A nanobody against propanediol dehydratase

Let's begin with a proline. It sits in a loop near the start of our target, a protein chain of propanediol dehydratase from Aeromonadaceae. Its side chain closes back onto the backbone, making a small, stiff, nonpolar ring.

Here is the target: MKSLHEELPVVLVHLLAGCDAGLWQQVFYGIEEEGIPFLLQPTESGDVVTAAYDAAQRSPLLVGMACTRNDIVVHFKNLRPEAPLFRLSQPLQQKTDVLRSLGNNAARLVKGLPFKSL

And here is the starting nanobody: QVQLQESGGGLVQAGGSLRLSCAASGFTFSDYEMGWYRQAPGKEREFVAAILRGGNTFYADSVKGRFTISRDNAKNTVYLQMNSLKPEDTAVYYCAAWSYRSGELNDYWGQGTQVTVSS

Structure prediction before any mutation:
């Protein structure tokens, strides 16, 4: 039986092998500044889109994310599994504003608010 | 010392209503998400409803349209209004509070209140 801790309503962020969460820190700040709880959790999945969709399926907030060292994905329970809502690649080549806005948009998806342009 | 104290449970006939309350203390209530879970005998605990600090609400499909979660930050209390109750709603109902800060999840749980719905 799973612990009550694992069932809490958060945006679940799956960290795939080799993901340095620090590369995506501006994204996480973007979620936090919108006031939405999130949890980072390592995963054995080999595919970032699948991992994000699985995260969305597990969370009562219906939004899931996943990241590798190169990609970050935002997904939603009611989308087709292969078609995530947002994806950014190459975090070191992205402007910090863009990374921040992706995090804002994950939180805004939870809240039902309009998205920022990326 | 964090405390979550549920109240308002009891025995009710199918089709009836109950309002659960959960009084919270020992933490900054307005900084936490609040929610309700339930566990029926022989079943796994399941999510019922959540209300985020900003007011957004979420419900399990089995209770949508019948249950309403609300919070009163001035009274440090979360409520669950349960209408059109069914025997399958019979369970122990638990209040929960959680907050995620700096990569760490903090969560608190109440002791539970029994709701029994008779046919």
């Amino acid at each position: 039986m799973k612990s009550l801790h694992e069932e809490l309503p958060v945006v679940l962020v799956h960290l795939l092998a080799g993901c340095d969460a620090g590369l995506w820190q501006q994204v996480f700040y973007g979620i936090e500044e919108e006031g939405i709880p999130f949890l980072l959790q390592p995963t054995e999945s080999g595919d970032v889109v699948t991992a994000a969709y699985d995260a969305a399926q597990r969370s009562p907030l219906l939004v899931g994310m996943a990241c590798t060292r190169n990609d970050i994905v935002v997904h939603f329970k009611n989308l087709r599994p292969e078609a995530p809502l947002f994806r950014l690649s190459q975090p070191l080549q992205q402007k910090t504003d863009v990374l921040r806005s992706l995090g804002n948009n994950a939180a805004r998806l939870v809240k039902g608010l309009p998205f920022k342009s990326l | 010392q964090v405390q979550l104290q549920e109240s308002g449970g009891g025995l009710v006939q199918a089709g009836g209503s109950l309002r659960l309350s959960c009084a919270a203390s020992g933490f900054t209530f307005s900084d936490y998400e609040m929610g309700w879970y339930r566990q029926a005998p022989g079943k796994e605990r399941e999510f019922v409803a959540a209300i985020l600090r900003g007011g957004n609400t979420f419900y399990a499909d089995s209770v949508k349209g019948r249950f309403t979660i609300s919070r009163d930050n001035a009274k440090n209390t979360v409520y669950l209004q349960m209408n059109s109750l069914k025997p399958e709603d019979t369970a122990v109902y638990y209040c929960a509070a959680w907050s995620y800060r700096s990569g760490e999840l903090n969560d608190y749980w109440g002791q539970g209140t029994q709701v029994t719905v008779s046919s």

We number sequentially along each chain, without an antibody scheme, so that proline is the target's Pro9. The binder's three variable loops are CDR1, CDR2 and CDR3, and each round alters the best design so far. However believable they look, the structures and binding effects here are all computed, not measured.

Round 1. Y100F, in the binder's CDR3, is predicted to leave the stability of the complex about the same. The substitution removes a hydroxyl and keeps the aromatic ring. Neither version can be placed reliably on the target, so we have no contacts to interpret, and we keep the starting design.

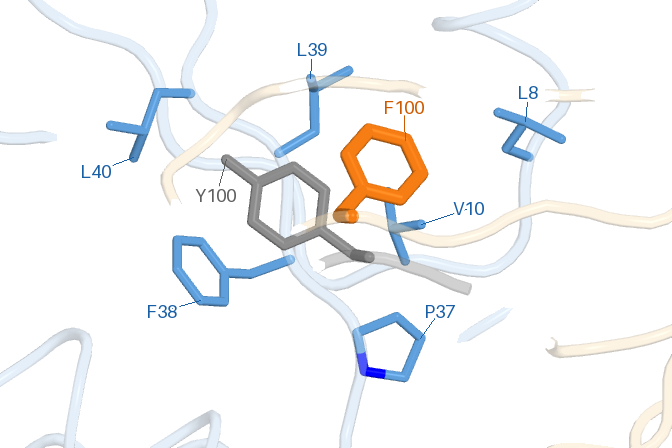
Y100F near target Leu8, Val10, Pro37 and Leu39, with the old side chain gray, the new one orange and target residues blue. These views use one predicted model apiece and draw its polar contacts as dashes; the text goes by what most predictions agree on, which may be fewer bonds.

Round 2. Next comes F58E, in CDR2, which is predicted to destabilize the complex. An aromatic ring gives way to a negative charge. Losing nonpolar surface may be the cost, but the binding geometry is uncertain both before and after. The binder keeps Phe58.

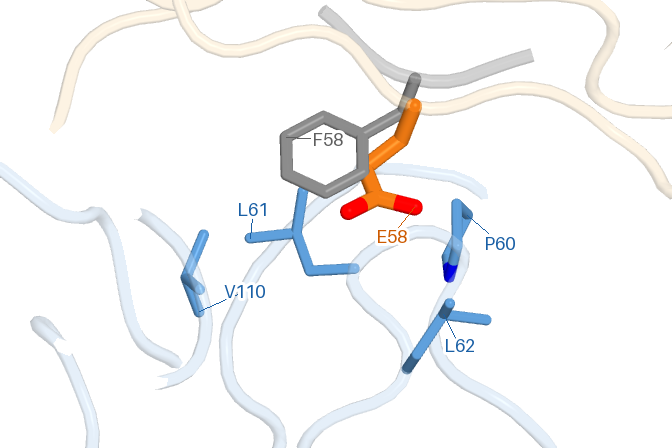
F58E beside target Pro60, Leu61, Leu62 and Val110.

Round 3. Back in CDR3, W98D is predicted to destabilize the complex too. The largest aromatic side chain becomes a short acid, and again there is no dependable pose to tell us why that matters. We stay with the start.

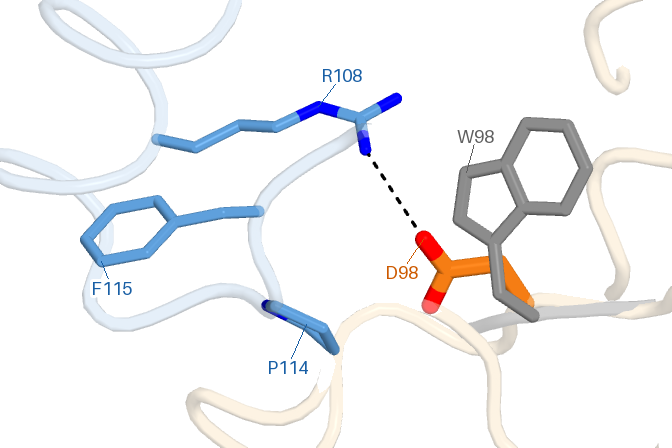
W98D with target Arg108, Pro114 and Phe115, the old binder laid onto the new pose.

Round 4. For L52H/F58M, both in CDR2, the prediction is a destabilized complex. Histidine is more polar than leucine, and methionine more flexible than phenylalanine. With the docking still unresolved and the substitutions made together, we cannot blame either one. Both are dropped.

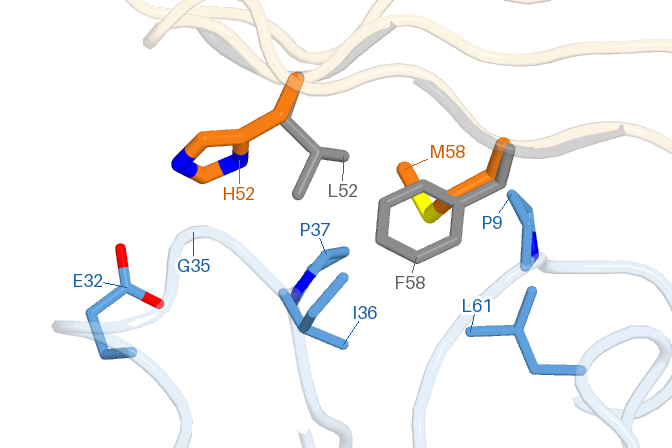
L52H/F58M near target Pro9, Ile36, Pro37 and Leu61, the old binder laid onto the new pose.

Round 5. Now take W98L, in CDR3. It is predicted to stabilize the complex greatly. A well-defined pose appears, with the binder's Leu98 resting against the target's Pro9. A reasonable inference is that this spot suits a medium-sized hydrocarbon, tryptophan being too bulky and aspartate too polar. This becomes the best design so far.

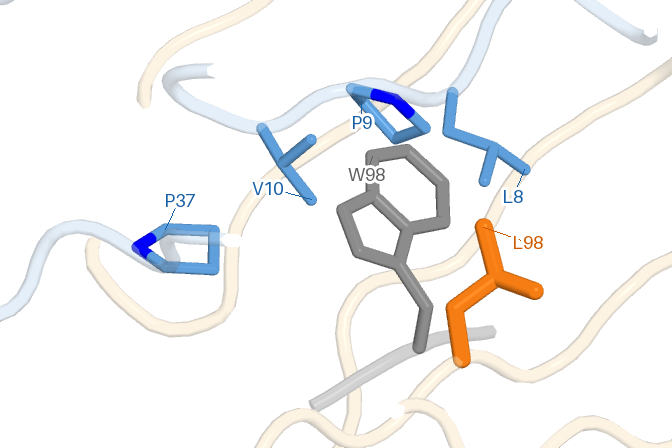
W98L among target Leu8, Pro9, Val10 and Pro37.

Round 6. In CDR1, E33I is predicted to stabilize the complex further. The binder's Glu33 lies against target Pro37; isoleucine keeps that contact and also reaches target Pro9. In this setting, a branched hydrocarbon plausibly covers the proline rings better than an acid does. We carry Ile33 forward.

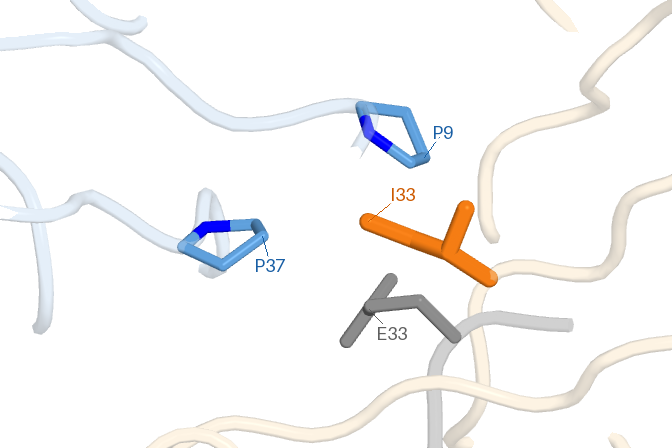
E33I next to target Pro9 and Pro37.

Round 7. Y100F/S102G, both in CDR3, is predicted to stabilize the complex, and the pose shifts. Where the binder's Tyr100 meets target Glu32, Pro37 and Phe38, Phe100 lies among the wholly nonpolar Leu8, Val10, Pro37 and Leu39. Binder Ser102 only grazes target Glu32, whereas Gly102 makes a backbone hydrogen bond to it, and binder Gly103 now pairs backbone to backbone with target Leu40. In exchange, the binder's Tyr37 and Leu105 stop packing against target Glu7 and Val10, respectively, and its Asn56 loses a hydrogen bond to the backbone of target Lys111. Perhaps a more flexible loop lets the ring settle differently, but credit belongs to the pair, and we keep both.

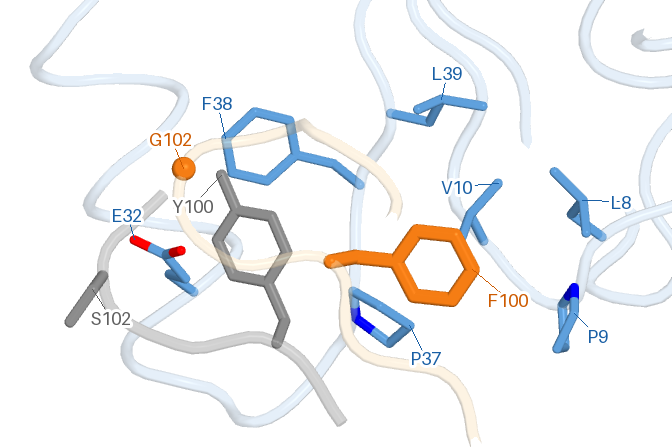
Y100F/S102G with target Leu8, Val10, Glu32, Pro37, Phe38 and Leu39.

Round 8. F58W/G103M, spanning CDR2 and CDR3, is predicted to destabilize the complex severely. Binder Phe58 touches target Pro60, Leu61 and Val110, and tryptophan loses Pro60. Binder Met103 leans on target Leu40 but gives up glycine's backbone hydrogen bond, which passes to binder Gly102, while binder Leu105 picks up target Leu8. The added bulk may fit poorly, though these modest changes hardly explain so large an effect. Neither substitution stays.

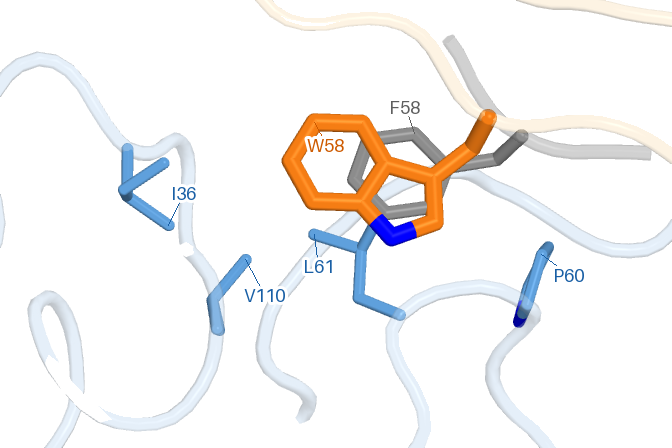
F58W beside target Ile36, Pro60, Leu61 and Val110.

Round 9. What about I33E/F58L, in CDR1 and CDR2? Together they are predicted to destabilize the complex. Binder position 33 touches target Pro37 either way. Leu58 holds on to target Leu61 but trades Pro60 and Val110 for Pro9, which binder Leu52 also reaches. Leucine may span this patch less well than a phenyl ring, although its effect is not isolated. We keep the round 7 design.

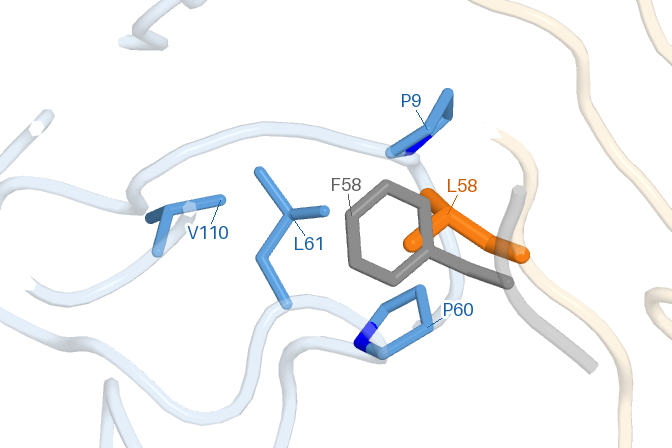
F58L with target Pro9, Pro60, Leu61 and Val110.

Round 10. L98W returns tryptophan to CDR3, and the predicted result is a sharply destabilized complex. With leucine, the binder sits against target Pro9; with tryptophan, it has no trustworthy placement at all. This mirrors round 5 and supports the idea that room beside the proline is limited. Leu98 stays.

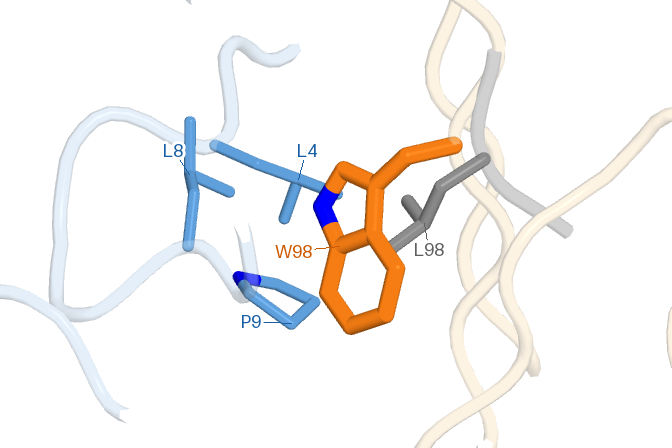
L98W near target Leu4, Leu8 and Pro9.

Round 11. I33E/G102N, in CDR1 and CDR3, is predicted to stabilize the complex. Binder Glu33 touches target Pro37, just as isoleucine does. Asn102 gives up the backbone hydrogen bond to target Glu32 and only brushes target Phe38 and Leu40, while the binder's framework Trp109 gains contact with target Met1. These contacts offer no clear explanation. We carry both substitutions forward, so the isoleucine favored in round 6 is dispensable here.

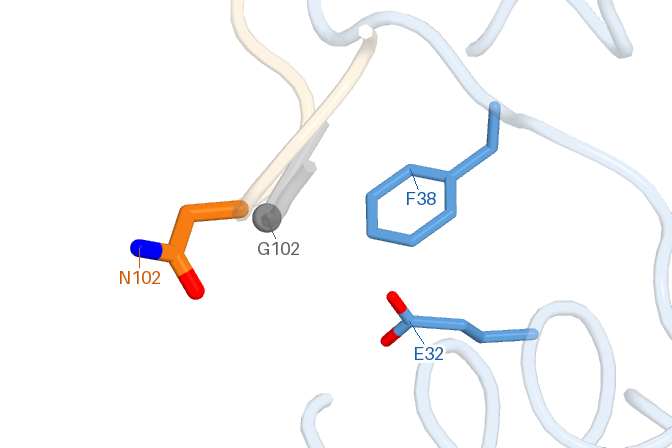
G102N beside target Glu32 and Phe38.

Round 12. With L52D/D107Y, in CDR2 and CDR3, the complex is predicted to be greatly destabilized. Beforehand, binder Leu52 rests on target Pro37 and binder Asp107 has no lasting target partner; afterward, the pose is unresolved. Putting a charge against a proline ring could be costly, but the tyrosine may contribute too. We set both aside.

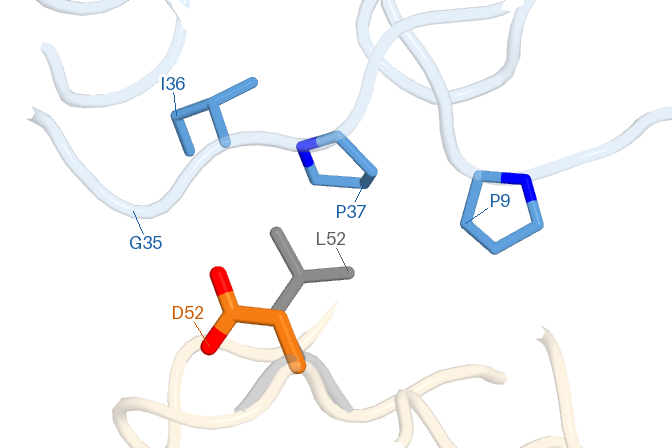
L52D with target Pro9, Gly35, Ile36 and Pro37, the variant laid onto the earlier design's pose.

Round 13. F100V/G103S, within CDR3, is predicted neither to stabilize nor to destabilize the complex appreciably. Of the phenyl ring's target partners, valine retains only Leu39, and serine replaces the backbone hydrogen bond to target Leu40 with packing. Binder Leu52 moves from target Pro37 to Leu61, binder Leu105 gains target Leu8, and binder Trp109 leaves target Met1. Gains may offset losses. The best design so far is unchanged.

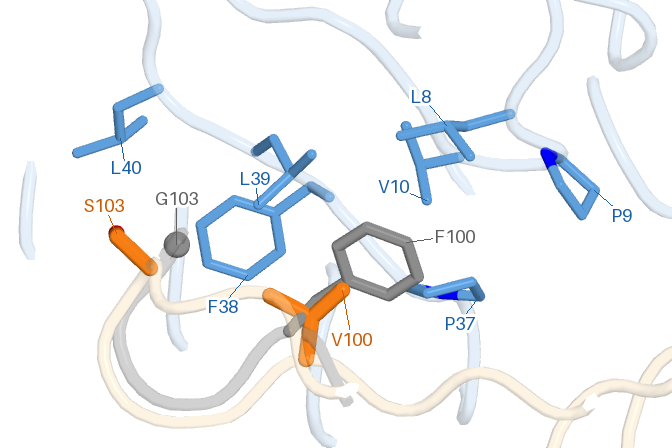
F100V/G103S among target Leu8, Val10, Pro37, Leu39 and Leu40.

Round 14. N56Q lengthens a CDR2 amide by one carbon, and predicted stability hardly moves. Either side chain lies against target Lys111, suggesting some tolerance for length, although binder Trp109 loses touch with target Met1. The binder retains Asn56.

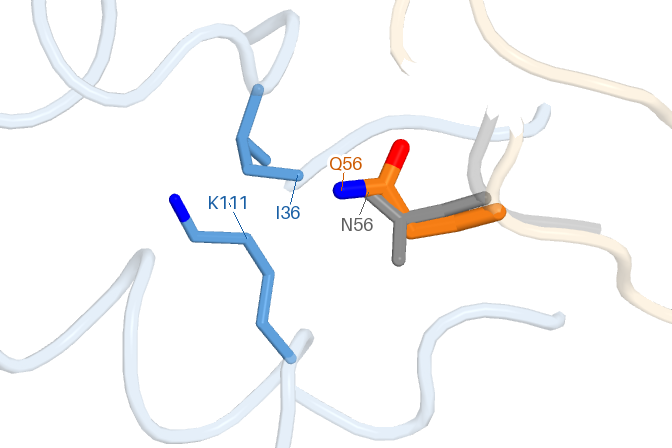
N56Q next to target Ile36 and Lys111.

Round 15. G103W/D107F, both in CDR3, leaves the complex about as stable as before in the prediction. The pose shifts. Trp103 forfeits the backbone bond to target Leu40, but meets target Phe28, Tyr29 and Phe38 and hydrogen-bonds to Glu32. Phe107 reaches target Lys2 and Leu8, where aspartate has no steady partner. Among other rearrangements, binder Phe100 exchanges target Leu8 and Val10 for Phe38. New aromatic contacts apparently come at the expense of existing ones, and we adopt neither substitution.

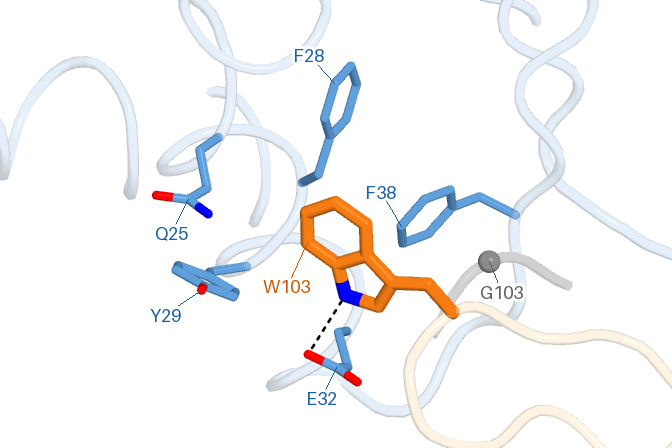
G103W with target Phe28, Tyr29, Glu32 and Phe38, the old binder laid onto the new pose.

Round 16. E33I/G103V, in CDR1 and CDR3, is predicted to destabilize the complex greatly. We go from binder Glu33 on target Pro37, and binder Gly103 bonded to target Leu40, to no reliable pose. Earlier designs accommodate Ile33, so suspicion falls on valine. Size alone is an unlikely reason, given round 15; branching next to the backbone might distort the loop, but this pair cannot establish that. Both are dropped.

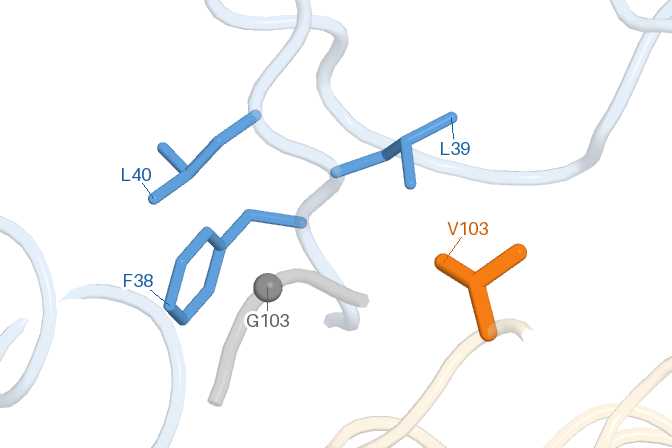
G103V near target Phe38, Leu39 and Leu40, the variant laid onto the earlier design's pose.

The best design overall is therefore the one from round 11. It differs from the start by W98L/Y100F/S102N and is predicted to form a far more stable complex, with a confidently modelled interface.

Here is its sequence: QVQLQESGGGLVQAGGSLRLSCAASGFTFSDYEMGWYRQAPGKEREFVAAILRGGNTFYADSVKGRFTISRDNAKNTVYLQMNSLKPEDTAVYYCAALSFRNGELNDYWGQGTQVTVSS

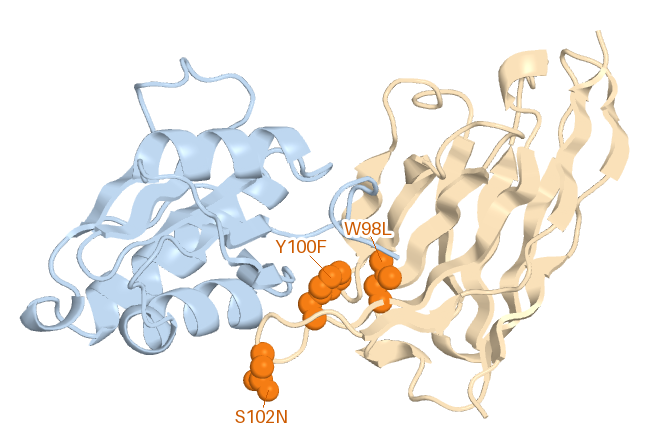
The whole final complex, with the target pale blue, the binder pale orange and the side chains of W98L/Y100F/S102N as orange spheres.

So what does this target want? The predictions favor well-fitted nonpolar side chains around its Pro9 and Pro37. The clearest case is binder Leu98, which joins Ala50 against target Pro9. Binder Leu52 covers target Pro37, binder Phe58 lies on target Leu61 and Val110, and binder Phe100 spans target Leu8, Val10, Pro37 and Leu39. Every variant that replaces Phe58 fares worse, whereas position 100 tolerates valine, at least alongside Ser103.

Around that core, the favored binder has Gly103 hydrogen-bonded to the target's strand at Leu40, an amide at position 56 against target Lys111, and Glu33 in combination with Asn102. The framework takes part as well: its Arg45 forms a salt bridge with target Glu6, its Tyr37 bonds to the backbone of target Glu7, and its Glu44, Phe47 and Trp109 meet the target's N-terminal loop, though no round varies these residues.

The predictions argue against tryptophan or aspartate at binder position 98 and glutamate at 58. More tentatively, because the evidence comes from paired substitutions, they discourage aspartate or histidine at 52, tryptophan at 58, and valine or methionine at 103. Above all, they favor a leucine-sized hydrocarbon against the proline we began with.